Designing a minibinder for an acyl-CoA thioesterase-like HotDog domain

The surface this binder covers is made mostly of loops, where aromatic rings and prolines lie among exposed backbone groups and a few charged side chains. It belongs to the N-terminal HotDog domain of an acyl-CoA thioesterase-like protein from Acidimicrobiia. Every structure and binding effect described here is a computational prediction, not a measurement.

The target: MTPLEYFGASFHDDAWRLQLPTDIHGAFGGVTGGALAAASIALGRTVESGRVAAGIDIHFLRGLSTTQATVHVTTLSSGRSLTILRVEFSDASGKPTTEARVAFAAPETLRTDIEATNYDDGLLGPPSSDLSASAKPWRKPEGVEVPIIDTAHPRAARVDTSIATLVTIPWDATHDGSEGSCLAADLSVGPPVDAAIPKGNWVPHPNPDLSLRFCGPVTDDNLVAVAICREISGGLASVETEVWQEQSLVAKGISTSLLLAKS

The starting binder, a helical protein of 74 residues: GFYVNEDNFRAVVRQYVEAVRSGGDEEEIEDLSNAILEFAAVAVWDSDLSAEEVLALVDFTPEELEAVREVLKS

Here is the predicted structure of the unmutated complex.
């Protein structure tokens, strides 16, 4: 299935309707943020089918626990080299749930021949080729349904101070395939925060945002997201993530997690 | 609306109650209490509801409800 087919997308009354499979739900019954980011890219391609996804900035305003969403895609800016779209998700009752801005670049207007002079400080990856031998499946309590675990088969391994998360993408890569990077990146955010919190001090730490910059084509359904919690200050955890397809960096991003006080 | 998966929340609370009652493994009890904290926090964060209002919406037994309240206090 293409991403749009996987998300059950249809256009009706100047808006998109999604039939989001429960397969991408987390433990709490909501659609995973990575899937919402992937859907934002896929819907943006209906406006910019000839361009490549350059980036996304997404905020998760509240959970989306139903299989239906209404999505409005609005052009904020459209130029020769770059288009910026706004993607607004609402639940069945019309309440806003997710806000995204997605960027699409026109490669025919760009210097695609220029390559970086790499300075090899600050990269988390590439992941080692033997990582899959040491990676362990995510666990769930008995009797708890976590559909995304059974769909994306996430596995994790520690790499120094980082956590590598191996993810299987449940849709086919199309175009630049950046929808896959969205899912892998979002699933990678939680584990490094868990690792950074001292034992006995654990608290819930949802990430209300994700920002990604896409920097290579995704052609495979097996991705590795390498993530680190750089800092915890004032109850905010700063996470950096890199999405790798084997030895190729395909996305970089950041997320802030909230270390929630007990209610 | 209420966005937490009620069946999953109850399943975690049931396992916590059973583990505590049977004198189960301390690491398992801690993991289950952390899951309870996460379900409660997500439900409150995702809604305009107080913790008490969230707990009233889930069909807990009296024993389960007491266990959740104790976890939230600690």
């Amino acid at each position: 299935m293409t991403p749009l087919e996987y998300f059950g997308a249809s256009f009706h009354d100047d808006a998109w309707r999604l039939q989001l499979p429960t397969d991408i739900h987390g433990a709490f019954g909501g659609v995973t943020g990575g899937a919402l980011a992937a859907a934002s890219i896929a819907l943006g391609r209906t406006v910019e089918s000839g361009r490549v996804a350059a980036g996304i900035d997404i905020h998760f305003l509240r959970g989306l626990s139903t299989t239906q969403a209404t999505v409005h895609v609005t052009t904020l800016s459209s130029g020769r080299s770059l288009t910026i779209l706004r993607v607004e998700f609402s639940d069945a009752s019309g309440k806003p749930t997710t806000e995204a801005r997605v960027a699409f670049a026109a490669p025919e207007t760009l210097r695609t021949d220029i390559e970086a002079t790499n300075y090899d400080d600050g990269l988390l990856g590439p992941p080692s080729s033997d990582l899959s031998a040491s990676a362990k499946p995510w666990r769930k309590p008995e009797g708890v349904e976590v559909p995304i675990i059974d769909t994306a088969h996430p596995r994790a391994a520690r790499v120094d101070t980082s956590i590598a998360t191996l993810v299987t993408i449940p849709w086919d890569a199309t175009h630049d395939g950046s929808e896959g990077s969205c899912l892998a990146a979002d699933l990678s955010v939680g584990p490094p925060v868990d690792a950074a919190i001292p034992k006995g001090n654990w608290v819930p730490h949802p990430n209300p945002d994700l920002s990604l910059r896409f920097c290579g084509p995704v052609t495979d359904d097996n991705l590795v997201a390498v993530a680190i919690c750089r800092e915890i200050s004032g109850g905010l955890a700063s996470v950096e993530t890199e999405v790798w397809q084997e030895q190729s960096l395909v996305a970089k991003g950041i997320s802030t997690s909230l270390l929630l006080a007990k209610s | 609306g209420f966005y937490v998966n009620e069946d999953n929340f109850r399943a975690v609370v049931r396992q916590y109650v059973e583990a505590v009652r049977s004198g189960g493994d301390e690491e398992e009890i801690e993991d289950l209490s952390n899951a309870i904290l996460e379900f409660a926090a997500v439900a409150v964060w995702d809604s305009d509801l107080s913790a008490e209002e969230v707990l009233a919406l889930v069909d807990f037994t009296p024993e389960e409800l007491e266990a959740v309240r104790e976890v939230l206090k600690s």

Each mutant changes two binder residues and is compared with the current lead, which at first is the starting design.

What does V4Y/N8E do? The modelled interaction gets much weaker, and the binder cannot be placed reliably. Its N8, in helix 1, had hydrogen-bonded to the backbone of target A27 and E145, while loop residue V4 grazed target F28. Glutamate lacks asparagine's donor group and brings negative charge near E145, a plausible problem, though the bulky tyrosine may also contribute.

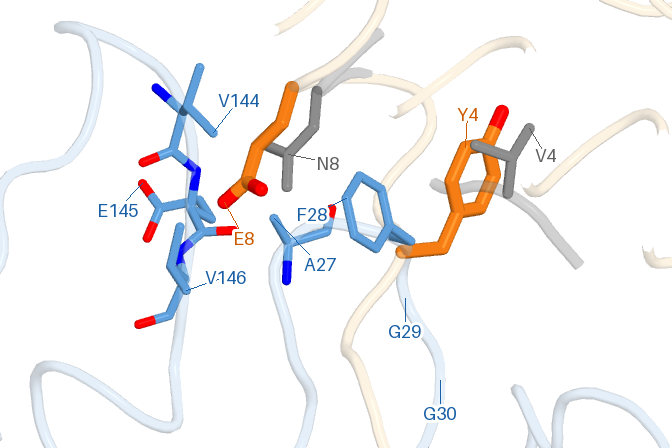
V4Y and N8E laid onto the earlier pose near target A27, F28, V144 and E145, with old side chains gray, new ones orange and target residues blue. In every panel, a dashed line is a polar contact in that particular model; the description keeps to bonds found in a majority of the models.

How does F39M/D46N, both in helix 2, fare? It is disfavored by the calculation. Methionine still touches target A27 and F28, as the phenylalanine did. The binder's N46 keeps a hydrogen bond to the backbone of target G63, but its own backbone no longer bonds to R62. Either change could be responsible.

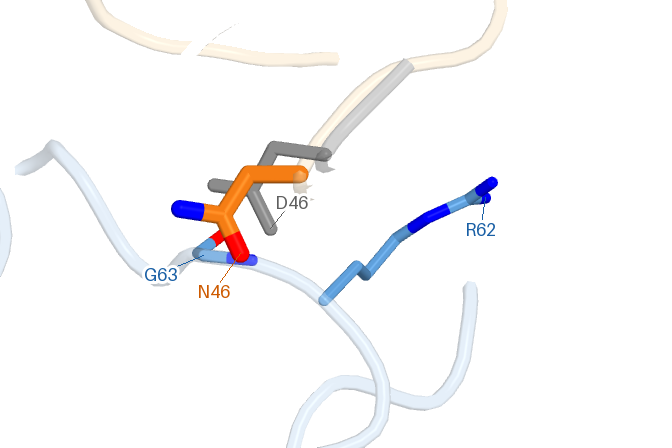
D46N beside target R62 and G63.

What about V12D/S74E? This mutant is expected to be a much weaker binder, and its position is uncertain. Binder V12 lightly touched target V144, and the terminal S74 bonded through its backbone to target K262. Putting a charge beside the greasy V144 may be costly, but the effects cannot be separated.

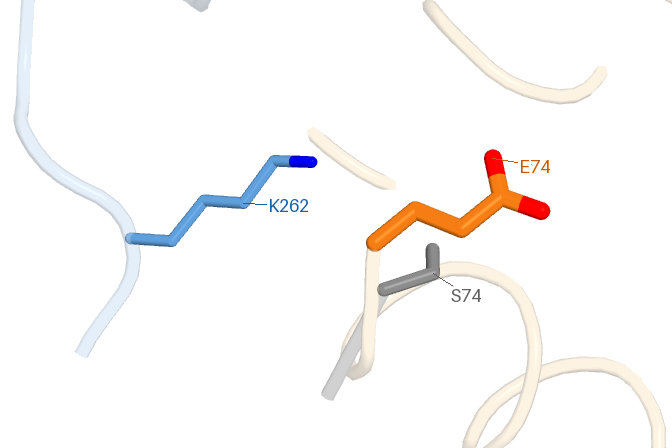
S74E near target K262.

What happens with L37E/F39M? The modelled interaction gets weaker. Binder L37 lay against target P204 and K262, and glutamate keeps the proline contact while forming a salt bridge with the lysine. M39 touches target F28 but loses A27. An exposed salt bridge may be poor payment for reduced nonpolar contact.

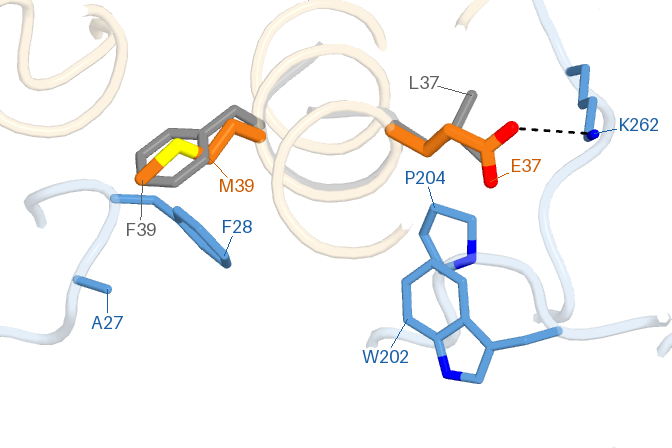
L37E and F39M with target A27, F28, W202, P204 and K262.

How does N5I/E30Q compare? The calculation disfavors it and finds no dependable placement. Loop residue N5 rested on target F28, their backbones hydrogen-bonded, whereas binder E30 only brushed target K199 and G200. Branched isoleucine might distort the loop, although no reliable structure confirms this.

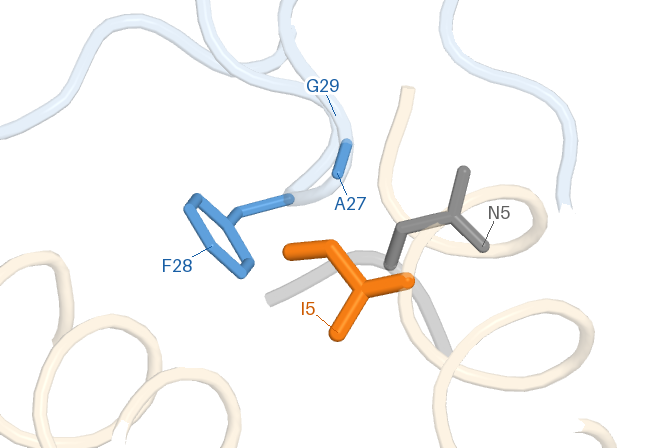
N5I near target A27, F28 and G29.

What comes of N8F/A41F? A much weaker binder is expected, again without a trustworthy arrangement. Phenylalanine cannot make the side-chain hydrogen bonds of binder N8, and a ring may not fit where the small A41 met target P204.

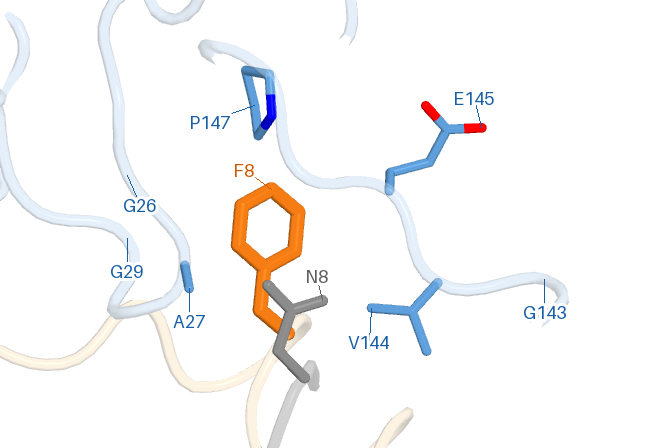
N8F among target A27, G143, V144 and E145.

What is the effect of E38A/V44N? The modelled interaction is about the same, so the current lead stays. Shortening binder E38 keeps contact with target F28 but gives up W202 and P204. N44 hydrogen-bonds to target S263, which valine hardly reached. Elsewhere, binder W45 gains target L258 and L260, while D46 loses its bond to G63. Gains and losses may cancel.

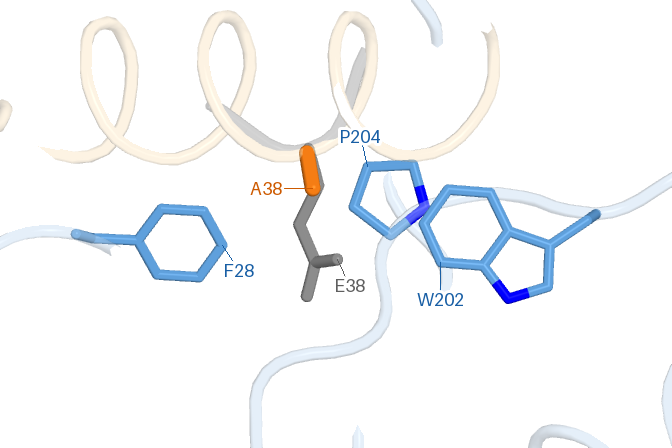
E38A with target F28, W202 and P204.

Where does G1D/D46N land? It is favored by the calculation and becomes the current lead. Neither residue at binder position 1 holds a steady contact, and N46 bonds to target G63 but not R62. The neighboring loop shifts, however: binder F2 settles against target G29 and S65 as Y3 leaves G63 and S65. Binder L37 also reaches target W202, while E38 leaves P204. Since D46N appeared in a disfavored mutant too, its own contribution is unclear.

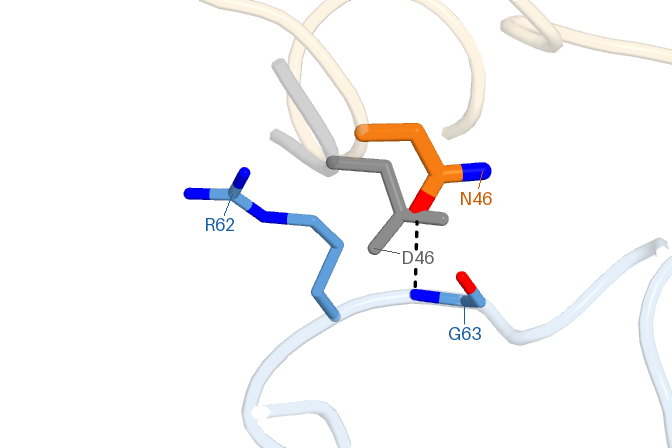
D46N next to target R62 and G63.

What does A11G/E38F bring? The modelled interaction gets much weaker. Binder F38 adds target P204 to the F28 and W202 that glutamate touched, and position 11 loses its faint contact with target G143 and V144. With binder V12 and D48 also gaining contacts, the interface does not explain the drop. Glycine may destabilize helix 1, or the new ring may crowd its neighbors.

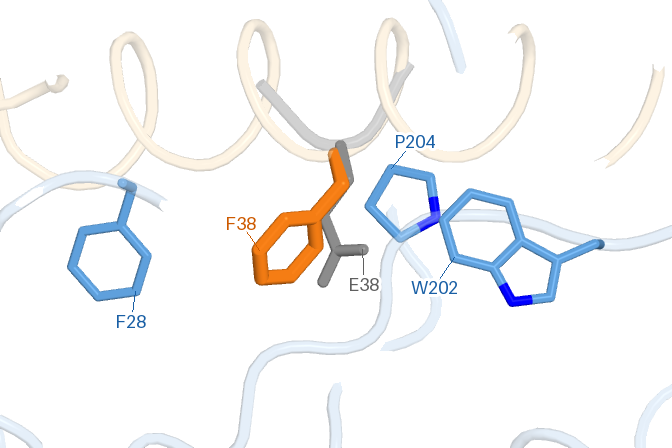
E38F with target F28, W202 and P204.

How does E38A/K73R turn out? It is expected to be a stronger binder and takes over as the current lead. Binder A38 keeps target F28 and lets go of W202, and position 73, in helix 4, has no lasting contact before or after. Alanine suits a helix and removes a charge beside aromatic rings, but E38A was part of a neutral mutant earlier, so it cannot take the credit alone.

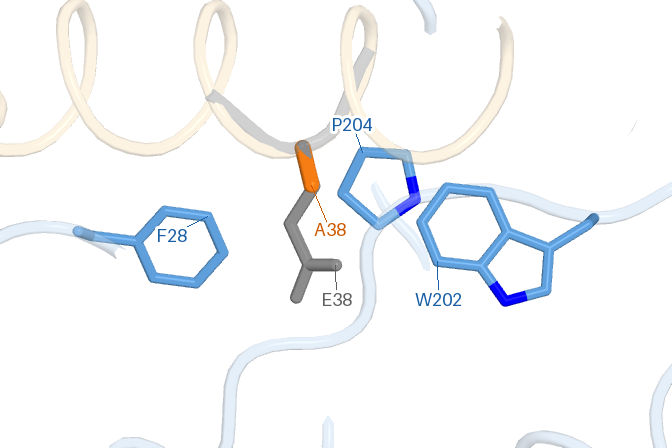
E38A beside target F28, W202 and P204.

What follows from F2S/N8H? The calculation strongly disfavors it. Binder S2 loses target G29 and only skims S65. H8 still touches target V144 and bonds to the E145 backbone, but misses A27. Binder V4 and N5 both come away from target F28, and a new salt bridge from binder D31 to target R139 does not compensate. The N-terminal loop seems to lose its hold.

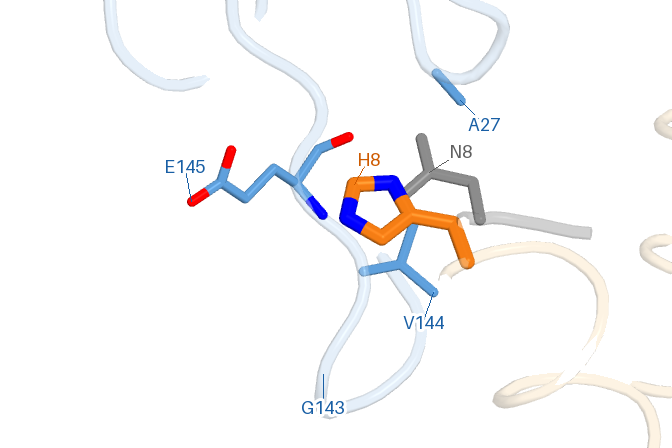
N8H near target A27, G143, V144 and E145.

What do we get from D31Y/V42A? The modelled interaction gets stronger, making this the current lead. Binder D31 had no steady partner, whereas tyrosine lies against target R139 and P141, both good surfaces for an aromatic ring. A42 touches target F28 as valine did. The binder also gains contacts from V12 to target P141 and from W45 to P208, and its E28 forms a salt bridge with R139. Tyrosine is the more obvious explanation, though it is never tested alone.

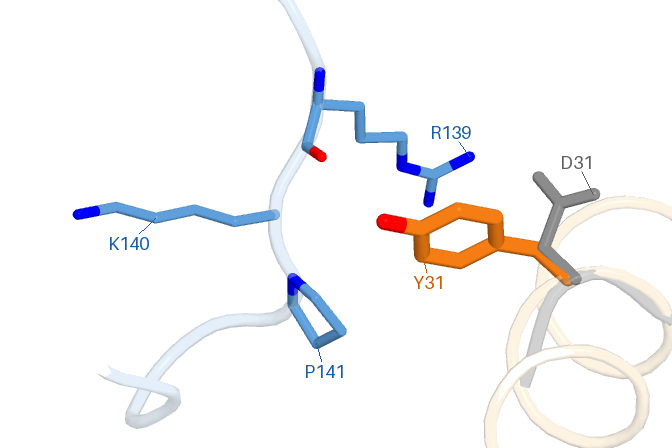
D31Y with target R139, K140 and P141.

How does N5A/L37K perform? It is expected to be a weaker binder. A5 still touches target F28, but the bond between their backbones disappears, and binder F2 leaves target G29, G63 and S65. K37 keeps target P204 but loses W202 and K262, whose like charge may repel it. A new backbone bond from binder R73 to K262 is not enough.

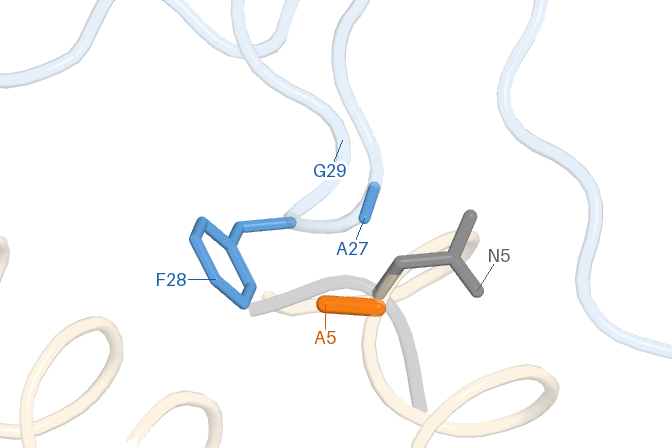
N5A near target A27, F28 and G29.

What about V4Q/V13A? The calculation disfavors it. Binder Q4 trades valine's contact with target F28 for a hydrogen bond to the S65 backbone, while F2 loses G29, G63 and S65. Binder position 13 stays off the interface. The new bond may come at the expense of the loop's fit.

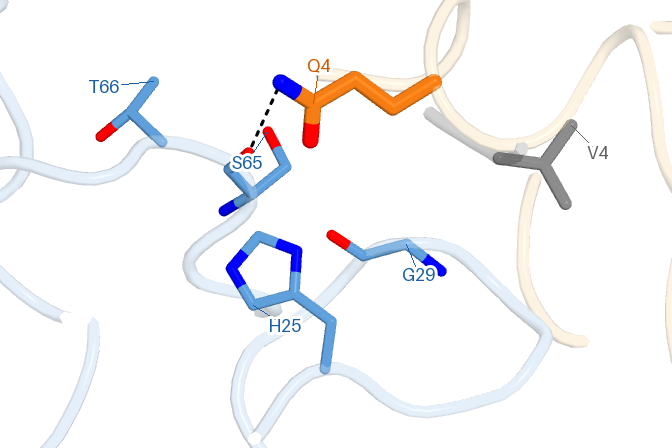
V4Q near target H25, G29, S65 and T66, with the old binder laid onto the new pose.

And V4Q/A40V? The modelled interaction gets weaker. Here Q4 finds no stable partner, and binder position 40 has none either way. Binder F2 loses target G63, and N5 swaps its backbone-to-backbone bond with target F28 for another hydrogen bond to that backbone. Both V4Q mutants disturb this loop, suggesting that valine helps seat it.

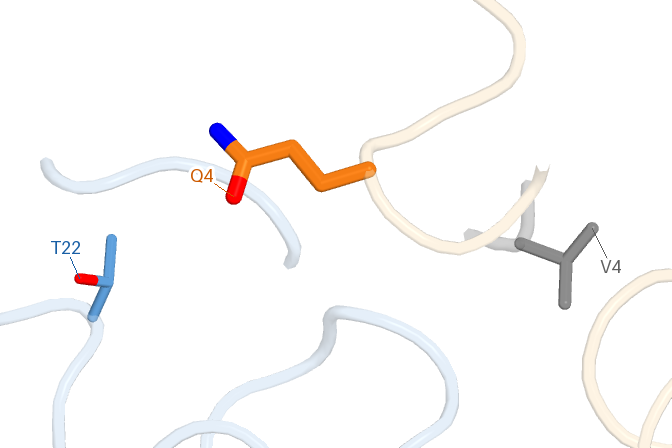
V4Q near target T22, with the old binder laid onto the new pose.

The best design overall carries G1D/D31Y/E38A/V42A/D46N/K73R. It is expected to be a much stronger binder than the starting design, and its interface is predicted with confidence.

Its sequence: DFYVNEDNFRAVVRQYVEAVRSGGDEEEIEYLSNAILAFAAAAVWNSDLSAEEVLALVDFTPEELEAVREVLRS

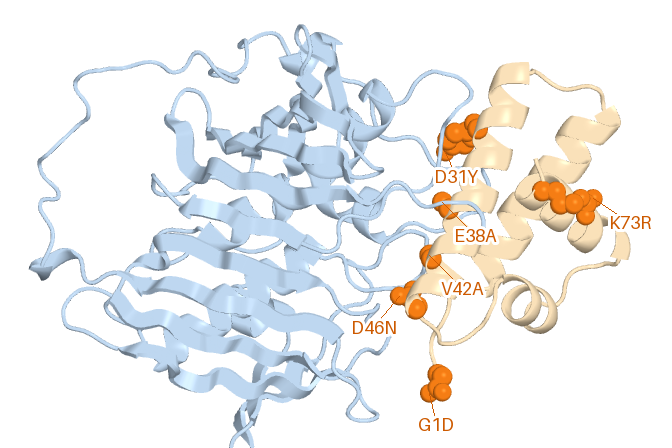
The final complex, with the target pale blue, the binder pale orange and side chains that differ from the start as orange spheres.

For this target, the predictions favor surrounding F28 with nonpolar side chains: the binder's V4 and F39, with small alanines at 38 and 42. They favor asparagine at binder position 8, bonding to the backbone of target A27 and E145, and at 5, where the binder's backbone pairs with F28. Binder Q15 and N46 add bonds to the backbone of target E142 and G63.

Around that center, the favored binder has aromatic rings at 2, against target G29 and S65, at 31, against R139 and P141, and at 45, against P206 and P208. Its L37 and A41 cover target P204. Because changes come in pairs, the warnings are tentative, but the calculation disfavors mutants that replace N5 or N8, put polar residues at 2 or 4, charges at 12 or 37, methionine at 39, or large rings at 38 or 41.